# Antibody Fv variants against hydroxyisourate hydrolase

Target, hydroxyisourate hydrolase: MNAGISIHVVDVATGKVAEGLTVSVERLKDGNRELTCAGQIAANGLFAELADHSEMFEPGQYEVCLDVADFYRAQGIQLPQVPFLDVLVYRFGLDDPQQHYHLPFKLTAWGLSCFRGGA

Starting Fv, with heavy (H:) and light (L:) chains each numbered sequentially: VH: QVQLVQSGAEVKKPGASVKVSCKASGYTFTKSIINWVRQATGQGLEWMGWMLIGTGSTGYAQKFQGRVTMTRNTSISTAYMELSSLRSEDTAVYYCARAPAESPTGTYLVMDVWGQGTTVTVSS VL: QSVLTQPPSVSAAPGQKVTISCSGSSSDVNLDYAYWYQQLPGTAPKLLIYSVNKRASGIPDRFSGSKSGTSATLGITGLQTGDEADYYCGTQEKKNPLNAVFGGGTKLTVL

Co-folded model of the target and the binder:
Amino acid sequence: MNAGISIHVVDVATGKVAEGLTVSVERLKDGNRELTCAGQIAANGLFAELADHSEMFEPGQYEVCLDVADFYRAQGIQLPQVPFLDVLVYRFGLDDPQQHYHLPFKLTAWGLSCFRGGA
Amino acid sequence: QVQLVQSGAEVKKPGASVKVSCKASGYTFTKSIINWVRQATGQGLEWMGWMLIGTGSTGYAQKFQGRVTMTRNTSISTAYMELSSLRSEDTAVYYCARAPAESPTGTYLVMDVWGQGTTVTVSS
Amino acid sequence: QSVLTQPPSVSAAPGQKVTISCSGSSSDVNLDYAYWYQQLPGTAPKLLIYSVNKRASGIPDRFSGSKSGTSATLGITGLQTGDEADYYCGTQEKKNPLNAVFGGGTKLTVL
């Protein structure tokens, strides 16, 4: 595994990858935000833009944003007027930029599981 | 001084491709998002897509999906937009526009610097 | 057809005030991030206002922005003949926050 961040997303309700789910990654720095990457989950369930470059991520705090409600609406799922999960924000620390930080998200419209993998 | 300078006017035949360049200066190119926006004569602005320069990630407007390709060369601070299978309806002025990739509020669509525009004429 | 609606034209005399509206469905756009651009004849667009009501660098106080409900508004006071231009609102799509959306534009005539 190359150094950096990778993201994989599975829709647990169907057992299929969350192709088309909108993802962004931001670095939090000194009261500011820097957009690190943005795009959509690919057909293999990965956010491929993160894996393709050898650039190191700097140590720091990061947020992954997932547009969960929009994903389920695009699937034709009826959600409440105020969806339980709308934009899911997952904040984590990256301390050693030589390590690989894999974030395997498992989602439903009503919940998530994610913990660091990829060591 | 922050500046985007685009390549010169192009005349193309239907079915050809055009590649417009956008050279940045006066700021950190890799800390920006380059948008491409076109405008036909007497018409409004039409957004074509964005590129996050640091990673090369792109997002294209659905209308242009499959015909537009955005690239960059960070060593010369230049972004490119290529539009293929040209039709007469693609005759327009094409602009590149910068948005900073850093923001206190996390909003990234502040197109605060625009190139001068590149006229592309598609005629037989 | 734009998901953001602007009046096609407005006019007022020098020294007067004018407002330009920009409306869209909250299911399609997020007007909390409304932008306004001025396009003088034969030139590239110029950013006037971002994030609803924040003036871009070098933009005089007589340009202002606001939002109410499903509508954003550009206000121009002390109209000058040099303000005669096309004005575009823009914002982000609700589904894809990096995707820009523009209104159809408003031609301002200063009589």

None of these binders has been made or assayed, and all structures and binding effects are predictions.

Step 1. H:L52I + L:P97R ranks better than the starting Fv. In CDR-H2, H:Ile52 keeps the leucine's contacts with target Leu35 and Cys37 and adds Thr36 (target residues carry no prefix). Nearby, H:Thr55 gains packing on Thr36 and a hydrogen bond to its backbone, and H:Ser57 meets Cys37. In CDR-L3, L:Pro97 only grazes Asp67, whereas the long, positive L:Arg97 forms a salt bridge with it and a hydrogen bond to Ser24. Either swap could supply the gain. Both enter the template, the best design so far, on which each new variant is built.

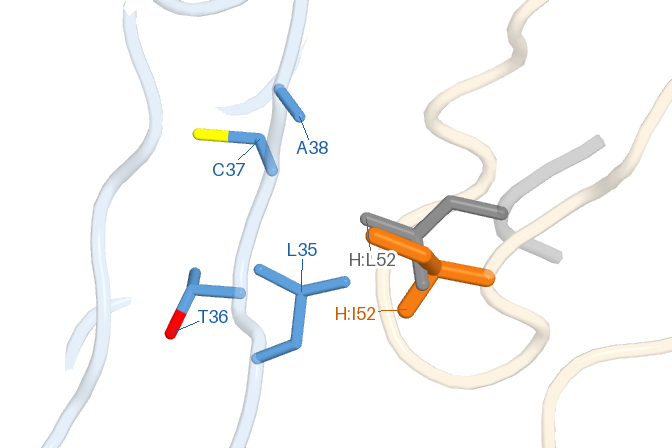
H:L52I beside target Leu35, Thr36, Cys37 and Ala38, with the old side chain gray, the new one orange and the target residues blue. Each close-up shows one of several predicted models, with close polar atoms joined by dashes; only those that persist from model to model count as bonds in the text.

Step 2. With H:Y108M, computed binding goes down. H:Tyr108, in CDR-H3, lies against Glu26 and Leu35 and hydrogen-bonds to Glu26 and the Arg33 backbone. Methionine retains only the Leu35 contact, and new packing of L:Leu98 against Thr22 does not compensate. The site appears to favor tyrosine's combination of a flat ring and a polar hydroxyl, so the template keeps it.

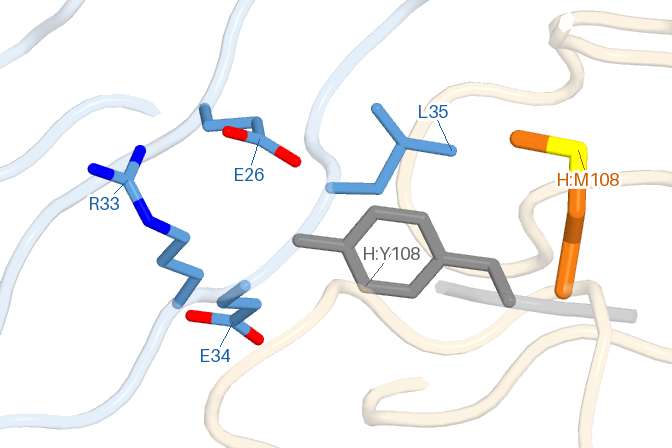
H:Y108M with target Glu26, Arg33, Glu34 and Leu35.

Step 3. H:S103P scores far below the template. H:Ser103 joins CDR-H3 to Arg33 through a hydrogen bond between the two backbones. The proline variant cannot be placed reliably on the target, so its contacts are unknown. Proline has no amide hydrogen and restricts the main chain, which plausibly upsets this pairing or the shape of the surrounding loop.

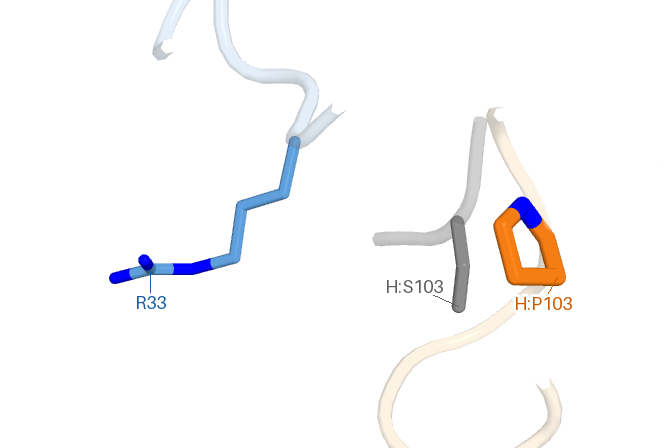
H:S103P next to target Arg33.

Step 4. Predicted affinity falls sharply with H:E102L + H:Y108F. H:Glu102 rests against Glu34 despite their like charges, and leucine would remove that repulsion. Phenylalanine, however, lacks the hydroxyl that lets the H:Tyr108 side chain form hydrogen bonds. No dependable binding mode emerges, and the loss cannot be divided between these CDR-H3 swaps.

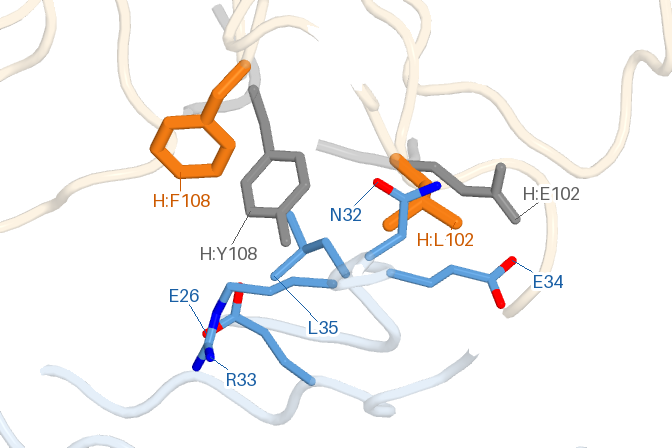
H:E102L + H:Y108F laid onto the template's pose, with target Glu26, Asn32, Arg33, Glu34 and Leu35.

Step 5. H:G56L + H:S103D is far inferior by the score. In the template, H:Gly56 of CDR-H2 just brushes His53, and H:Ser103 pairs with the Arg33 backbone. The variant's position on the target is uncertain. Leucine may strain a turn suited to glycine, or aspartate may add unwelcome negative charge near H:Glu102 and Glu34, but neither swap is examined alone.

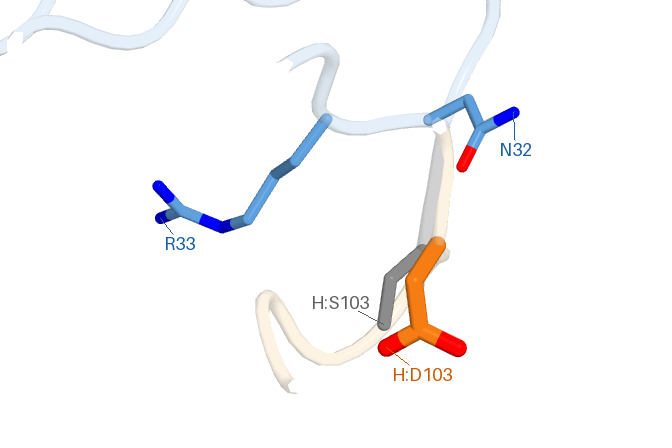
H:S103D beside target Asn32 and Arg33.

Step 6. The pair H:I52P + L:L98R ranks much worse. H:Ile52 covers the strand from Leu35 to Cys37, while L:Leu98 sits loosely near Ser24, Leu35 and Ala38. With no trustworthy model of the new complex, any explanation is tentative. Proline could distort CDR-H2, and arginine would bring a charge to a largely nonpolar patch.

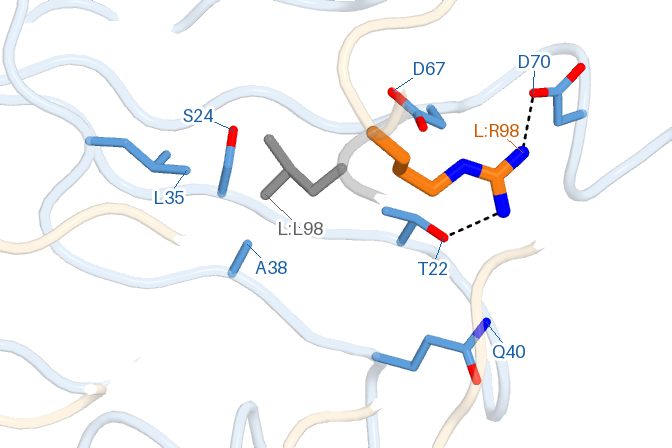
L:L98R among target Thr22, Ser24, Leu35, Ala38, Gln40, Asp67 and Asp70.

Step 7. Predicted affinity rises with H:S57M + L:K94R. H:Ser57 touches Cys37 and hydrogen-bonds to the Ala38 backbone. Methionine gives up that bond, but its long, flexible side chain spreads across Cys37, Ala38, Phe47, Glu49 and His53. In CDR-L3, L:Arg94 settles against the acidic Asp70, which the lysine scarcely reaches, although it also approaches the positive Arg73. Elsewhere, H:Lys31 picks up packing against Glu34. Broader contact probably underlies the gain, and both swaps are carried forward.

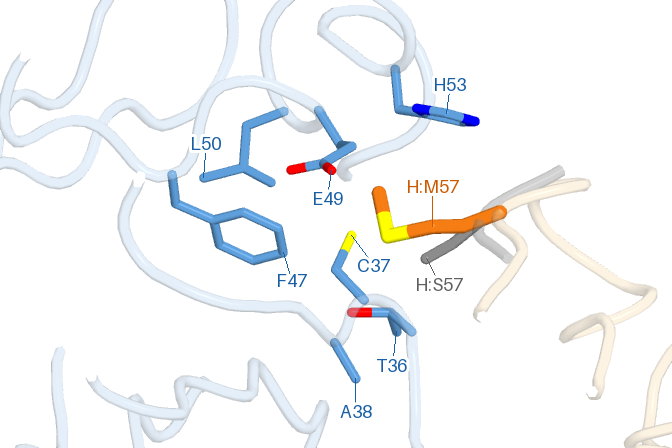
H:S57M with target Cys37, Ala38, Phe47, Glu49, His53 and their neighbors.

Step 8. H:M57S + H:Y108L scores far below the new template. Serine at H:57 keeps Cys37 and Glu49, forming a hydrogen bond to the latter, but loses Ala38, Phe47 and His53. H:Leu108, like the methionine of step 2, holds only Leu35 and makes none of the tyrosine's hydrogen bonds. Both swaps probably contribute, and an added contact between L:Leu98 and Gly39 does not offset them.

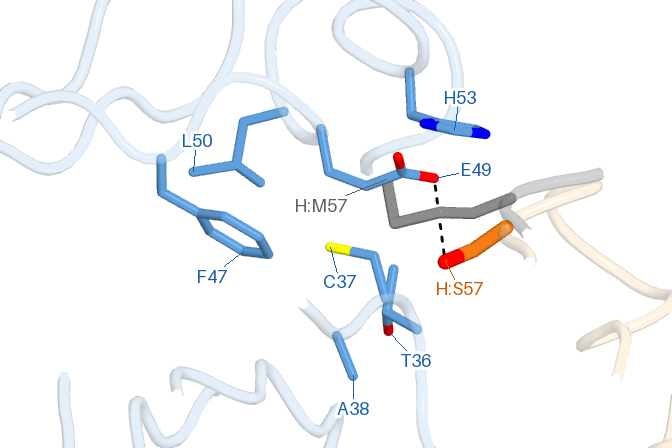
H:M57S facing target Thr36, Cys37, Ala38, Phe47, Glu49, Leu50 and His53.

Step 9. On its own, L:R94G sends computed binding steeply down. The arginine lies against Asp70, whereas glycine has no lasting contact with the target. Packing also lapses between L:Arg97 and Asp67, H:Ile52 and Thr36, and H:Met57 and Ala38. Losses on both chains suggest that L:Arg94 helps seat the whole Fv, or that glycine leaves CDR-L3 too flexible. Any relief from the like charge of Arg73 is outweighed.

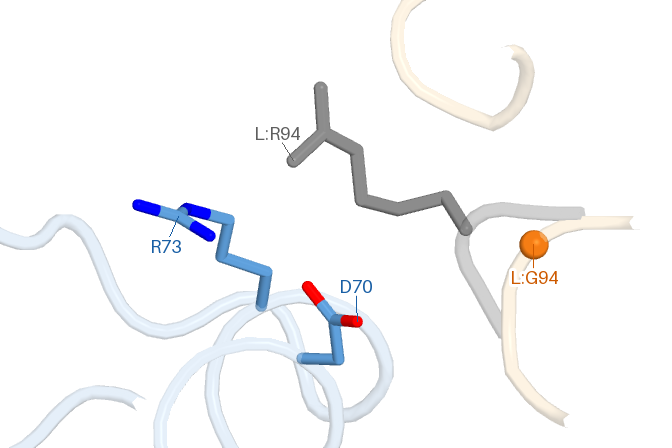
L:R94G near target Asp70 and Arg73.

Step 10. H:P104D + H:Y108F ranks far worse than the template. H:Pro104 skims Gly31, Asn32 and Arg33, and aspartate remains similarly peripheral. H:Phe108 contacts Glu26, Arg33, Glu34 and Leu35, but the hydrogen bonds to Glu26 and Arg33 are gone. H:Ile52 loses its packing on Thr36, H:Thr55 its bond to that residue, and H:Lys31 its packing on Glu34, while L:Arg97 gains Val87. A ring alone may be insufficient at H:108, though exchanging a rigid proline for an acid could also be responsible.

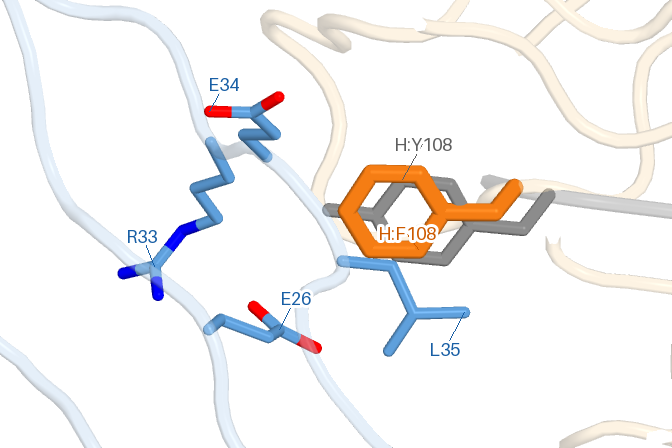
H:Y108F beside target Glu26, Arg33, Glu34 and Leu35.

Step 11. For H:I52E + H:Y108I, predicted affinity falls a long way. The variant has no well-defined placement, leaving only the old contacts as a guide. Glutamate would put a charge where H:Ile52 meets the nonpolar Leu35 and Cys37. Isoleucine at H:108 offers neither the ring nor the hydroxyl of tyrosine. Either change could account for the result.

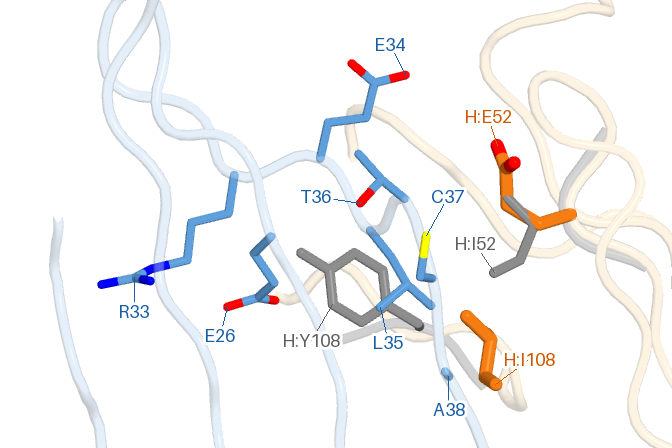
H:I52E + H:Y108I superimposed on the template's pose, with target Glu26 and the stretch from Arg33 to Ala38.

Step 12. H:G106T + L:R94S is markedly inferior by the score. H:Gly106, in CDR-H3, makes only glancing contact with Glu26 and Arg33, and L:Arg94 leans on Asp70. The modelled complex is too uncertain to show new contacts. The result agrees with the cost of removing the arginine in step 9, although a branched threonine may also disturb the heavy-chain loop.

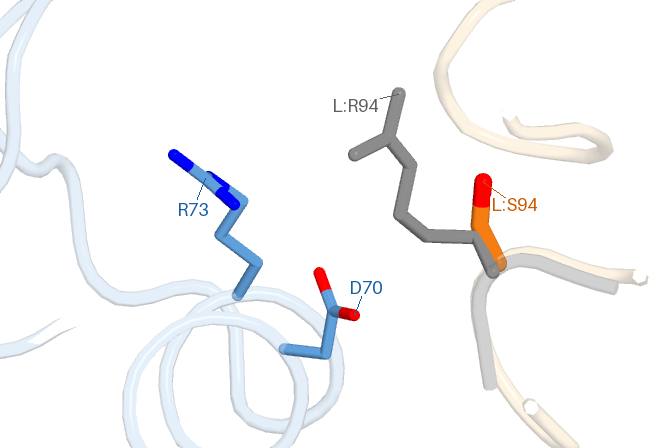
L:R94S laid onto the template's pose, with target Asp70 and Arg73.

Step 13. Computed binding goes up with L:L98F. In the template, the leucine's only firm contact is Ala38. Phenylalanine keeps it and extends to Thr22, Ser24 and Leu35. Because this swap comes alone, the gain belongs to it, probably because the broad ring covers a stretch of strand surface that leucine cannot span. L:Phe98 joins the template.

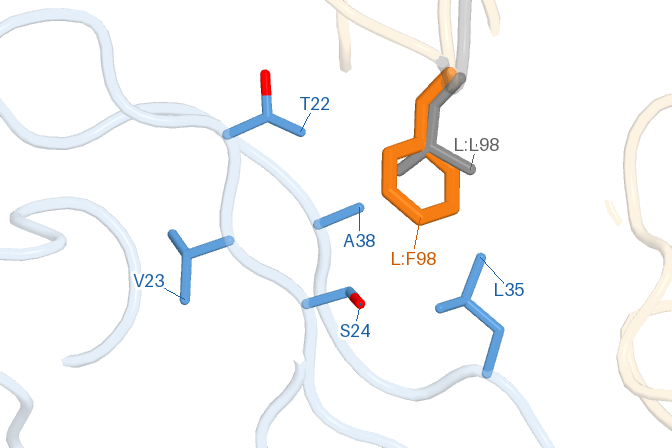
L:L98F with target Thr22, Val23, Ser24, Leu35 and Ala38.

Step 14. H:M57L + L:N96T scores far below the updated template. H:Leu57 retains Cys37 but loses the methionine's contacts with Ala38, Phe47, Glu49 and His53, suggesting that reach matters as well as nonpolar character. L:Thr96 meets Gln40 as the asparagine does. Around it, however, the backbone hydrogen bond from L:Lys95 to Gln40 disappears, and L:Arg94 loses both the salt bridge it makes with Asp70 in the template and its closeness to Arg73. The penalty may arise on either chain.

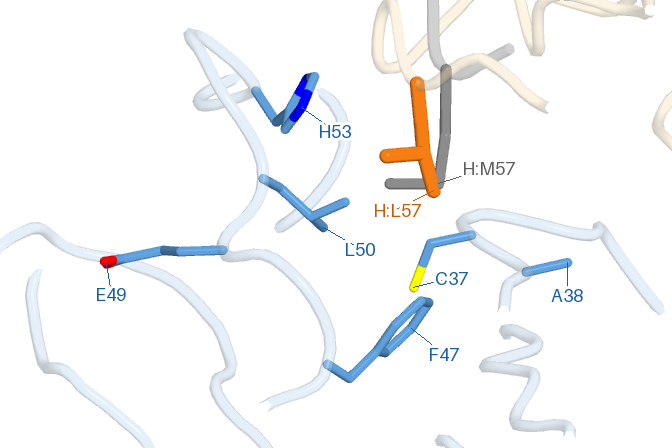
H:M57L beside target Cys37, Ala38, Phe47, Glu49, Leu50 and His53.

Step 15. H:G54L + H:S103G ranks about level with the template. H:Gly54 grazes Met56, and the larger leucine still only brushes Glu34, Thr36 and Met56. H:Gly103 preserves the main-chain bond with Arg33, although H:Tyr108 loses its own bond to that residue. The serine side chain thus seems dispensable, unless the two swaps offset each other. Neither is carried forward.

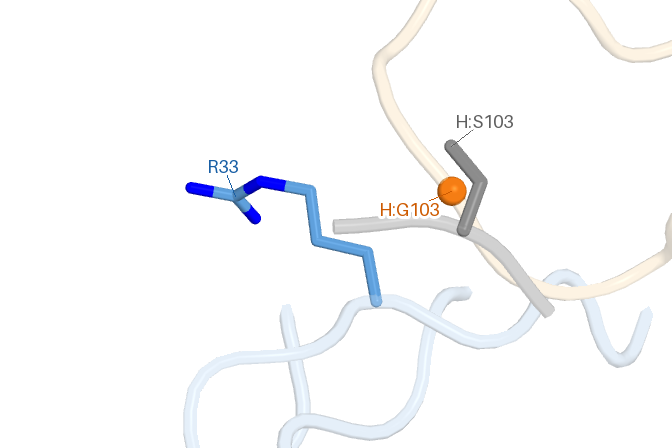
H:S103G next to target Arg33.

Step 16. With H:S103T + L:R97W, predicted affinity falls substantially. H:Thr103 maintains the backbone pairing with Arg33. L:Trp97 touches Thr22, Cys65, Asp67 and Val87, but replaces the arginine's salt bridge to Asp67 with a hydrogen bond. New hydrogen bonds link H:Glu102 to Asn32 and L:Asn96 to Gln40, while L:Arg94 loses its salt bridge to Asp70 and H:Met57 loses Ala38 and His53. Charge pairing seems to be worth more here than extra bulk, though an effect of the threonine is not excluded.

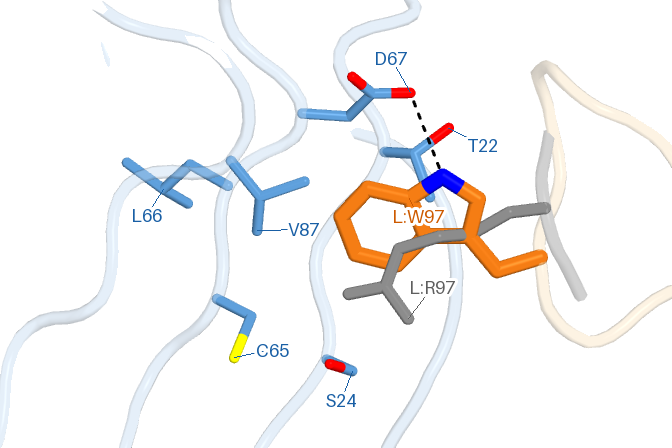
L:R97W among target Thr22, Ser24, Cys65, Leu66, Asp67 and Val87.

Step 17. H:S103F + H:G106Q ranks worse. H:Phe103 only skims Arg33 and lacks the serine's backbone bond, while H:Gln106 does not sustain even the glycine's faint contacts with Glu26 and Arg33. H:Tyr108 loses its packing on Glu26 and its bond to Arg33, and the backbone hydrogen bond from H:Thr55 to His53 also goes. Larger side chains may shift CDR-H3 out of position. The template is unchanged.

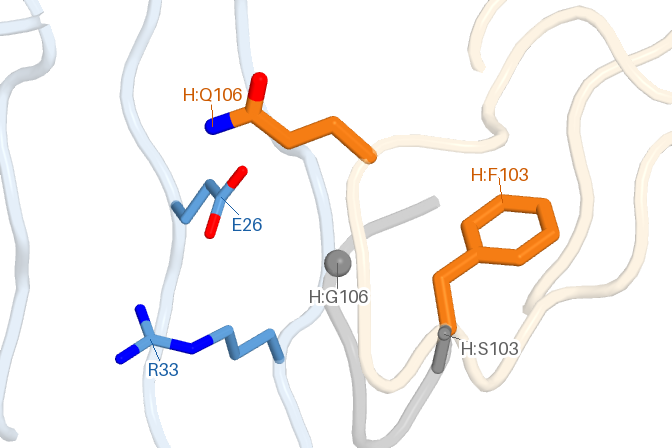
H:S103F + H:G106Q with target Glu26 and Arg33.

The best design overall is the template from step 13, which carries H:L52I + H:S57M + L:K94R + L:P97R + L:L98F. It ranks far better than the starting Fv, and its interface is predicted with confidence.

Final Fv: VH: QVQLVQSGAEVKKPGASVKVSCKASGYTFTKSIINWVRQATGQGLEWMGWMIIGTGMTGYAQKFQGRVTMTRNTSISTAYMELSSLRSEDTAVYYCARAPAESPTGTYLVMDVWGQGTTVTVSS VL: QSVLTQPPSVSAAPGQKVTISCSGSSSDVNLDYAYWYQQLPGTAPKLLIYSVNKRASGIPDRFSGSKSGTSATLGITGLQTGDEADYYCGTQERKNRFNAVFGGGTKLTVL

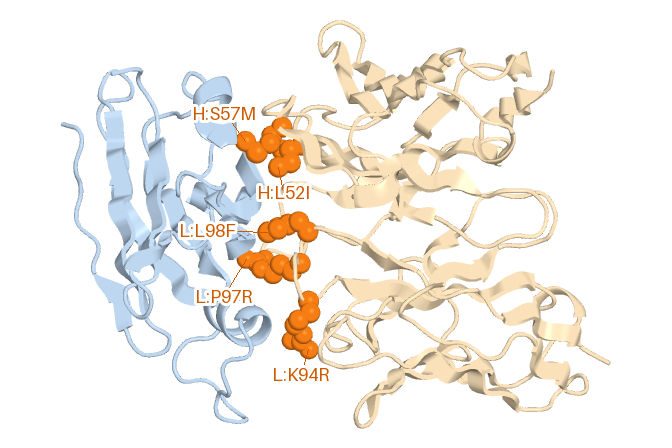
The whole final complex, with the target pale blue, the binder pale orange and the side chains that differ from the start as orange spheres.

The predictions favor a binder that covers the target strand from Leu35 to Ala38, and the surface beside it, with nonpolar side chains of suitable shape. These are a branched isoleucine at H:52, a long, flexible methionine at H:57 that reaches Phe47 and His53, and an aromatic ring at L:98 that extends to Thr22 and Ser24. Of these, only the phenylalanine is supported by a swap made alone.

Around this patch, they favor complementary polar groups. Arginines at L:94 and L:97 pair with Asp70 and Asp67, and H:Lys31 pairs with Glu34. Tyrosine at H:108 combines packing on Leu35 with hydrogen bonds to Glu26 and Arg33. CDR-H3 also pairs backbone to backbone with the target, through H:Ala101 at Leu35 and a small residue at H:103, such as serine or glycine, at Arg33.

The clearest things to avoid are proline at H:103, loss of the arginine at L:94 and replacement of H:Tyr108, since every variant with one of these changes scores below its template. On the weaker evidence of paired swaps, the predictions also disfavor proline or an acid at H:52, shorter side chains at H:57, larger ones at H:106, a positive charge at L:98, and trading the L:97 salt bridge for aromatic bulk.